Researcher: The target is a bacterial ChrR-like cupin domain-containing protein. Its site is a patch of strands and loops where acidic side chains lie among hydrophobic ones, and the binder is an 80-residue helical minibinder.

Target: MRKRLTKDEVSPRSVFLDVPNMPWETTKFAGIKCKTLYSDGSGMATLLMELEPGAEVPLHEHTAIEQTYVLAGHFVDEEGECLPGQFVWRPEGNTHVAWAGKEGATILGIFLKPNIFADGRPFFTQDKG

Starting binder: MANKSLEEIAEIFAEAGEKALKRLYSDPNQSEELKDINRNQVAAIQKQAYDYFKAKGDEELLEKVLKRIDEKEAEYKASR

Predicted structure:
């Protein structure tokens, strides 16, 4: 549904985020915290994620294409590794367990739908409504 | 995973373990850090399968998954 503009608005405005000064959000995954850069409340999200050294993202299925850019550290799974400046995408239906190396990992994750975890834990955005 | 049978989930766990084992044993150029990560990944998959199937009360499928991973590792070790 198109939002009506007030008389003070000509068009919707851009949102500029001071990401370094945004608070970190905890997750239900040990050693993993995030900043929500964008979410529409449906489970779609763009997250800046920080994984402590050795942190694990448990077995999960990607329910839509997931896109990941690595900013720092190592992001690794059973299929390969993604190093700083590299990008990996996961097609719908792909499953894995992912890890950070001993320097941890800082990643930008783009999720069109929530991941589904084998152990039933909610995806990072699903506790926010 | 939400619409998958227990047997399908067992297959997923076993395949994940086999992929991690393939990386651990098939890449001679990996660093010691990456070897440690891959070893930990196999162990994590085993633990997650344990927790999952224990919670579901399906010890038979759990034993099948863990045995499949153990046998695959033994296969890699024997081929060296």
């Amino acid at each position: 549904m198109r939002k009506r503009l007030t008389k003070d608005e000509v068009s919707p405005r851009s949102v500029f985020l001071d990401v370094p000064n945004m608070p970190w959000e905890t997750t239900k995954f040990a050693g993993i915290k995030c900043k929500t850069l964008y979410s529409d409340g449906s489970g779609m999200a763009t997250l800046l994620m920080e994984l402590e050294p050795g942190a694990e993202v448990p077995l999960h299925e990607h329910t839509a294409i997931e896109q990941t850019y690595v900013l720092a550290g190592h992001f690794v799974d059973e299929e390969g590794e993604c190093l700083p400046g590299q990008f990996v995408w996961r097609p719908e239906g792909n499953t894995h367990v992912a890890w950070a190396g001993k320097e941890g990992a800082t990643i930008l994750g783009i999720f069109l739908k929530p991941n589904i975890f084998a152990d039933g834990r909610p995806f990072f955005t699903q506790d926010k409504g | 995973m939400a619409n998958k049978s227990l047997e399908e989930i067992a297959e997923i766990f076993a395949e994940a373990g086999e992929k991690a084992l393939k990386r651990l044993y098939s890449d001679p150029n990996q660093s010691e850090e990456l070897k440690d990560i891959n070893r930990n990944q196999v162990a994590a998959i085993q633990k997650q399968a344990y927790d999952y199937f224990k919670a579901k009360g399906d010890e038979e499928l759990l034993e099948k998954v863990l045995k499949r991973i153990d046998e695959k590792e033994a296969e890699y070790k024997a081929s060296r």

How do they meet?

Modeller: Every structure and binding effect discussed here is computed rather than measured. The binder's M1 rests against target L59, I116 and A118. Its first helix lies along target L59, T95 and the E78 loop. From its second helix, Q41 hydrogen-bonds to target E78 and the V97 backbone, and Q48 to target E56 and the L59 backbone.

Researcher: What do the binder swaps I12H and I37M do?

Modeller: They are predicted to be severely damaging, so the start remains the running best. Binder I12 touches target L59 and T95, and binder I37 touches target V76, but the variant cannot be placed reliably. A polar histidine may suit that surface poorly, though neither swap is isolated.

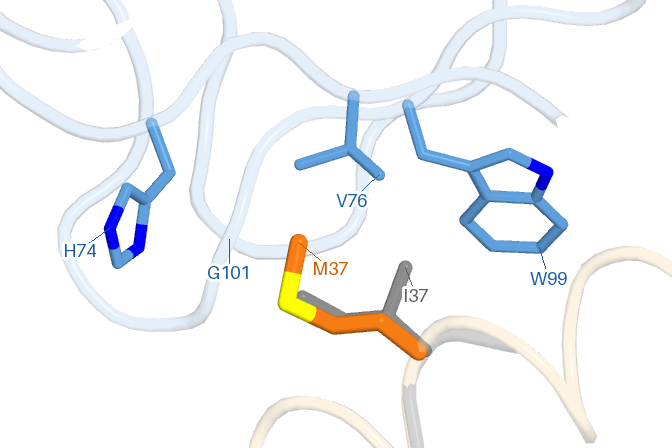
Binder I37M is overlaid on the earlier pose near target V76 and W99, with the old side chain gray, the new one orange and target residues blue. The close-ups each come from a single predicted structure, whose polar contacts are dashed; the description keeps to bonds found in a majority of the models.

Researcher: And F13Y, A20E and E33Q?

Modeller: This variant is also predicted to be very damaging. At the start, binder F13, A20 and E33 meet target L59, E78 and K102 respectively; afterwards, no dependable pose emerges. Putting a glutamate beside target E78 could cause repulsion, but the other swaps may contribute.

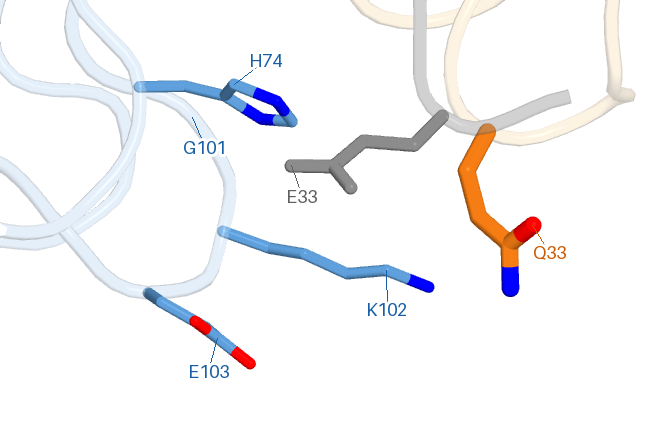
Binder E33Q is overlaid on the earlier pose near target H74, K102 and E103.

Researcher: How about R23Y, Q41F and Q48A?

Modeller: Together they are predicted to be highly damaging. Binder R23 originally lies against target E79 and G80, and the variant's placement is uncertain. Neither phenylalanine nor alanine can make the glutamines' side-chain hydrogen bonds, which plausibly leaves the second helix poorly anchored.

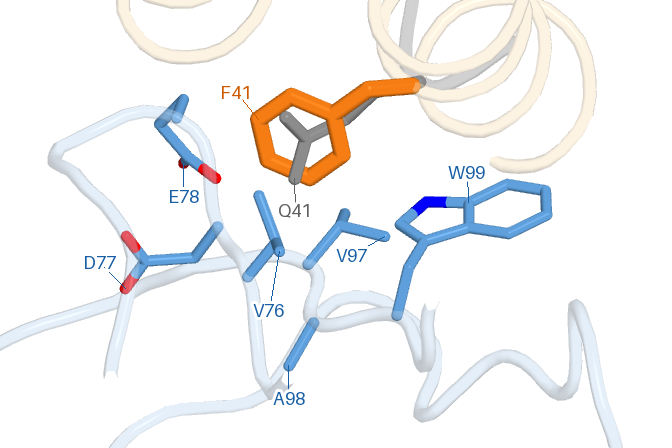
Binder Q41F is overlaid on the earlier pose near target D77, E78, V97 and W99.

Researcher: What happens with E15R and N29D?

Modeller: The pair is predicted to be advantageous and becomes the running best. Binder E15, on the first helix, has no lasting contact, whereas R15 lies against target E78. Binder loop position 29 stays clear either way, so the likelier explanation is a positive charge replacing a negative one near an acid.

The pose also shifts. Binder K19 gains target V76 and W99, while binder R23 leaves target E79 and G80 for V76 and E81. Binder I12 loses target L59, and binder Q41 now hydrogen-bonds to target E56 and rests on W99.

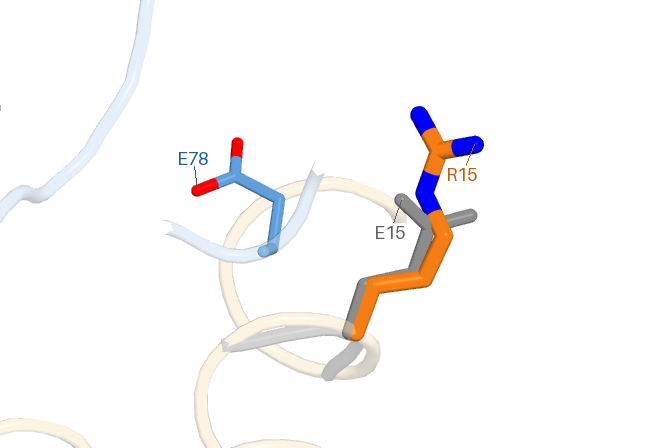
Binder E15R appears beside target E78, with the old binder overlaid on the new pose.

Researcher: From there, what about I37A, N38R and Q48E?

Modeller: These are predicted to be severely damaging. Beforehand, binder I37 touches target P53, binder N38 has no steady partner, and binder Q48 bonds to target E56. The variant has no trustworthy placement. One possible cause is that glutamate lacks glutamine's hydrogen-bond donor and repels target E56.

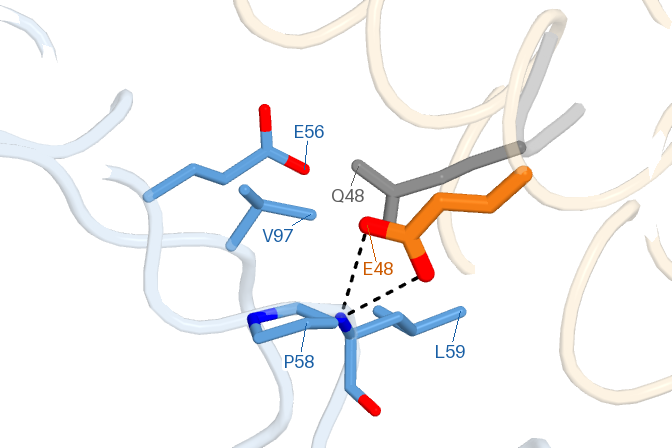
Binder Q48E is shown with target E56, P58 and L59.

Researcher: What does A2K do alone?

Modeller: It is predicted to be damaging and is not kept. Both alanine and lysine in the binder's opening loop only graze target E61, so the contacts don't explain the result.

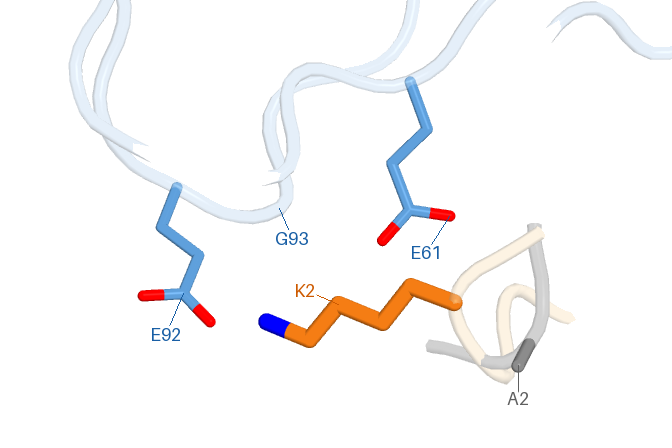
Binder A2K is shown with target E61, E92 and G93.

Researcher: And R15K, R23Y and Q41F?

Modeller: That set is predicted to be damaging. Binder K15 still meets target E78. Binder Y23 keeps target V76, adds W99, and replaces the salt bridge to E81 with a hydrogen bond. Binder F41 touches target E56 and W99 but loses glutamine's bond to E56. That loss may outweigh new backbone hydrogen bonds involving binder A2 and K19.

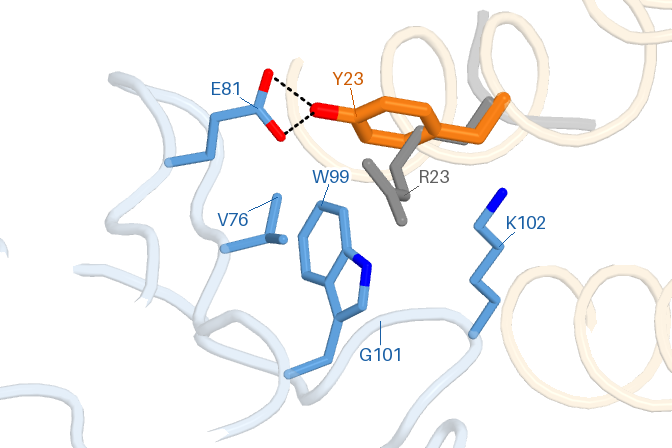
Binder R23Y is shown with target V76, E81 and W99.

Researcher: How do K19T, R23Q and I37A fare?

Modeller: They are predicted to be tolerated, with essentially no change, and the running best stays. Binder T19 keeps target E78 and W99 but loses V76 and E81. Binder Q23 only brushes the latter pair, and binder A37 loses target P53. These contacts seem dispensable in this setting.

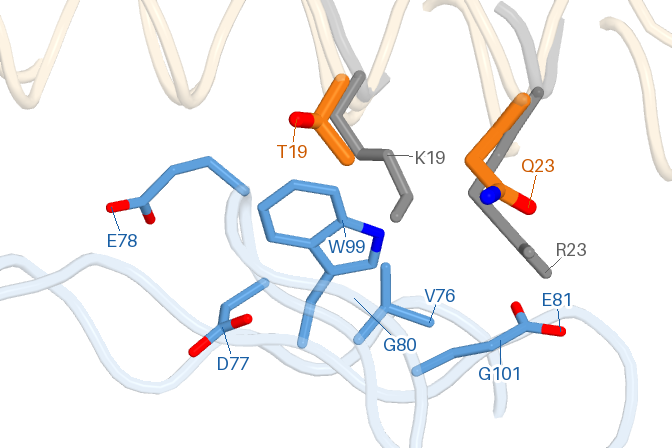
Binder K19T and R23Q are shown with target V76, E78, E81 and W99.

Researcher: What about Q41F by itself?

Modeller: Alone, it is predicted to be highly damaging. Binder Q41 bonds to target E56 beside W99, and with phenylalanine no reliable pose remains. This suggests that the position needs a polar tip. The same swap does less harm alongside R15K and R23Y, so context appears to matter.

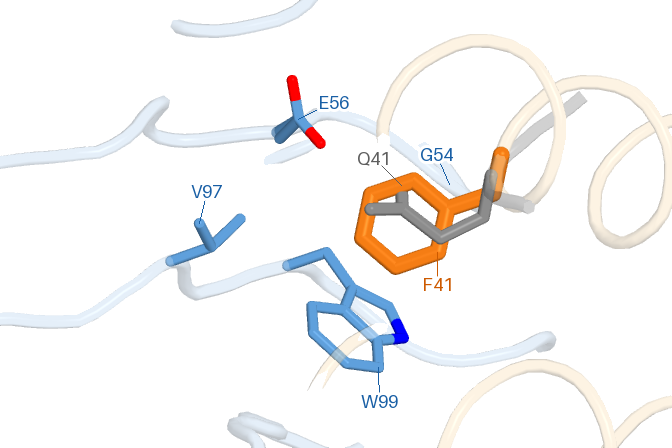
Binder Q41F is overlaid on the earlier pose near target E56 and W99.

Researcher: And A20E, L34Q and Q41N?

Modeller: The prediction is that they are very damaging. In the running best, binder A20 grazes target W99 and binder L34 meets target K102; the variant's contacts are uncertain. Asparagine keeps the amide at binder position 41 but may be too short to reach target E56, while the new glutamate could crowd W99.

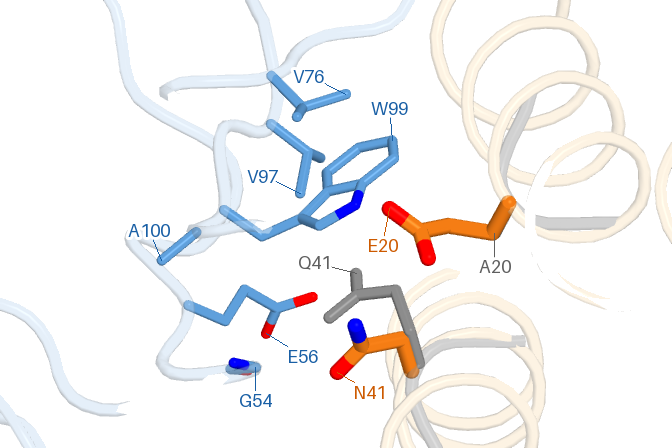
Binder Q41N and A20E are overlaid on the earlier pose near target E56, V76 and W99.

Researcher: What comes of Q41I with Q48S?

Modeller: This variant is predicted to be damaging. Binder I41 lies against target V76, D77 and W99 without bonding to E56, which binder S48 scarcely reaches. The pose shifts: among other changes, binder K4 gains a salt bridge to target E61, and binder R15 loses target E78. The new contacts apparently cannot replace the glutamines' hydrogen bonds.

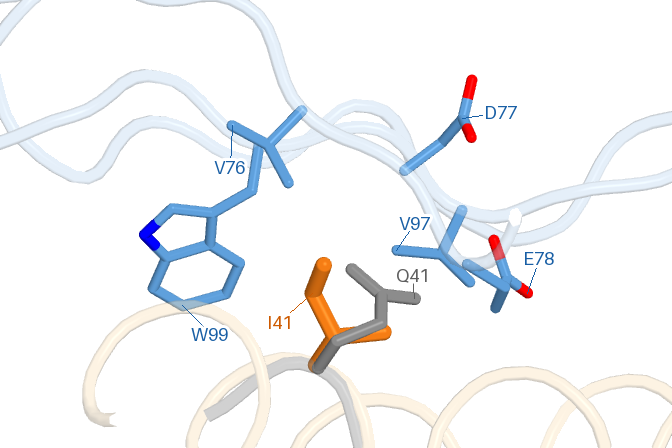
Binder Q41I appears near target V76, D77 and W99, with the old binder overlaid on the new pose.

Researcher: How about A2K, R23Y and A44R?

Modeller: The combination is predicted to be advantageous, and all three enter the running best. Where binder A44 only brushes target E56, R44 lies against it and hydrogen-bonds to the target's G54 backbone. Binder Y23 keeps target V76 and trades its E81 salt bridge for a hydrogen bond. The backbone of binder K2 bonds to target E61, and binder K19 gains a bond to the target's D77 backbone.

A long, positive side chain beside target E56 is an appealing explanation, especially as A2K alone is unfavorable, but no variant isolates A44R.

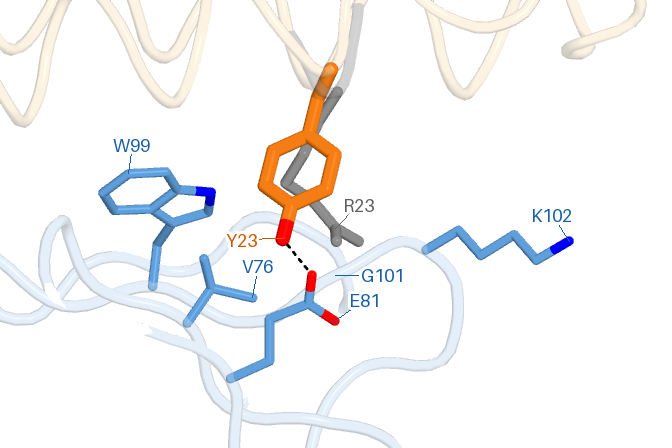
Binder R23Y is shown with target V76, E81 and W99.

Researcher: What do N3K, K47T and Q48A do?

Modeller: They are predicted to be severely damaging. Binder position 3 loses a faint contact with target E61, and binder position 47 has no steady partner either way. Binder A48 gives up target E56, P58 and the L59 backbone, which looks like the main cost. Binder M1, K19 and R44 also lose contacts.

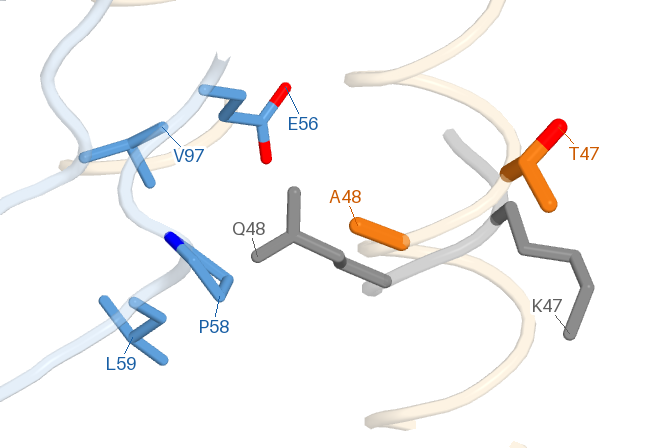
Binder Q48A and K47T are shown with target E56, P58 and L59.

Researcher: And L34E?

Modeller: This swap is predicted to be advantageous, giving a new running best. Binder L34, on the second helix, already lies against target K102. Glutamate preserves that contact and adds a salt bridge, so matching the lysine's charge probably explains the gain. Elsewhere, binder A16 meets target W99, binder Y23 meets target H74, and binder K19 bonds to the target's G80 backbone.

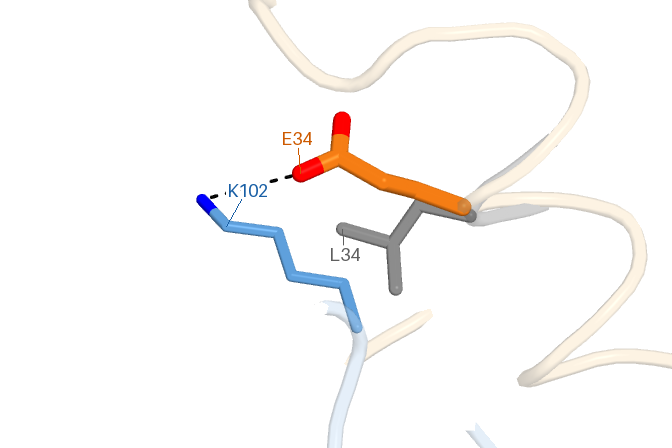
Binder L34E is shown with target K102.

Researcher: What about I9V, R15M and Q41K?

Modeller: Those swaps are predicted to be damaging. Binder K41 keeps target W99, forms a salt bridge with E56 and bonds to the G54 backbone. However, binder V9 nearly loses isoleucine's contact with target L59, and binder M15 meets target E78 without a positive charge. Those losses may outweigh the gains, which include salt bridges elsewhere, but the contacts don't settle it.

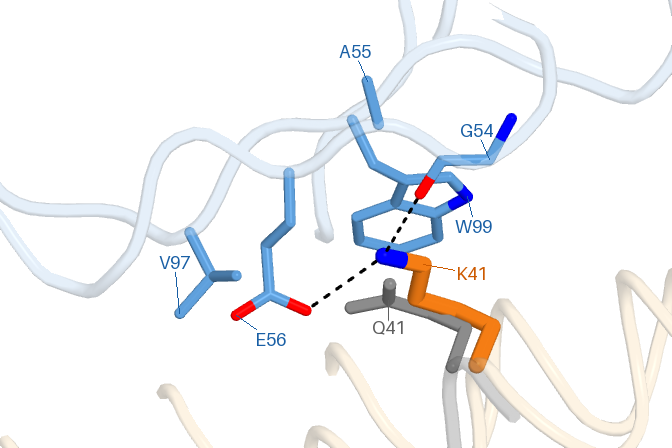
Binder Q41K is shown with target G54, E56 and W99.

Researcher: How do K4L, A16L and R44P fare?

Modeller: They are predicted to be highly damaging. Binder K4 and A16 previously touch target T95 and W99 respectively, and the variant cannot be positioned with confidence. Proline cannot reproduce arginine's contacts with target G54 and E56 and may disrupt the second helix, while leucine may be too bulky against target W99.

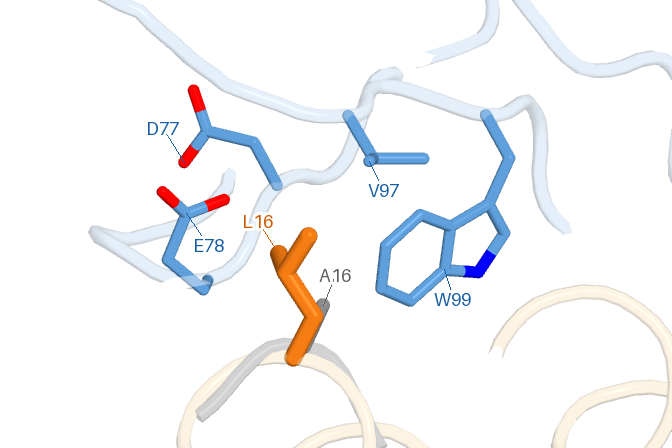
Binder A16L is overlaid on the earlier pose near target E78, V97 and W99.

Researcher: And R15G, Q41N and I45W?

Modeller: A very damaging effect is predicted. Binder G15 hardly reaches target E78, and binder N41 bonds to the target's G54 backbone instead of E56. Binder W45 covers target E56, V97 and W99, where isoleucine only grazes E56. Binder I12 gains contacts, while binder M1 and I9 lose target I116 and L59 respectively. Extra bulk seems a poor substitute for the lost charge and the E56 bond.

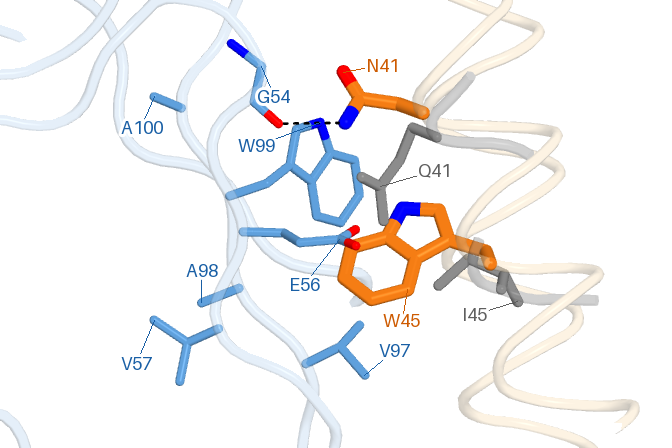
Binder Q41N and I45W are shown with target G54, E56, V97 and W99.

Researcher: What happens with Q48A and K77I?

Modeller: The pair is predicted to be damaging, and the running best stands. Binder A48 again loses target E56, P58 and L59. Binder position 77, on the third helix, has no lasting target contact in either form, so the missing glutamine is the likelier cause.

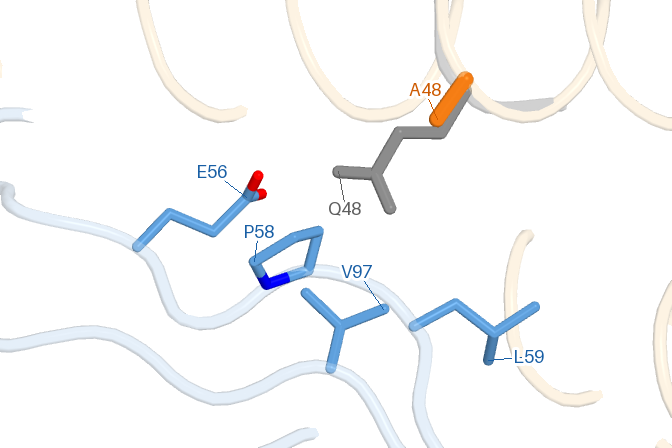
Binder Q48A is shown with target E56, P58 and L59.

Researcher: Which design is best overall?

Modeller: The one carrying A2K, E15R, R23Y, N29D, L34E and A44R. It is predicted to be far better than the start, with a confidently modelled interface.

Final binder: MKNKSLEEIAEIFARAGEKALKYLYSDPDQSEEEKDINRNQVARIQKQAYDYFKAKGDEELLEKVLKRIDEKEAEYKASR

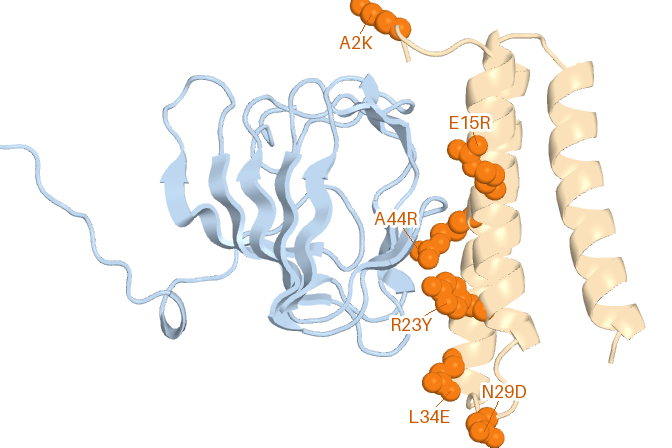
The whole final complex shows the target in pale blue and the binder in pale orange, with side chains that differ from the start as orange spheres.

Researcher: What does this target want from a binder?

Modeller: The predictions favor glutamines at binder positions 41 and 48, hydrogen-bonding to target E56, with Q48 also reaching the target's L59 backbone. Around them, they favor complementary charges: binder E34 by target K102, the only gain traced to a single swap, and binder R15 and R44 by target E78 and E56. Binder M1, I9, F13 and Y52 provide hydrophobic cover for target L59, and the small binder A16 fits against target W99. Binder K19 and Y23 add hydrogen bonds, though those positions appear more forgiving.

The predictions argue against replacing either glutamine, even with residues that make new contacts. On the weaker evidence of combined swaps, they also discourage acids at binder positions 20 and 48, added bulk at 16, losing the positive charge at 15, and proline in the second helix.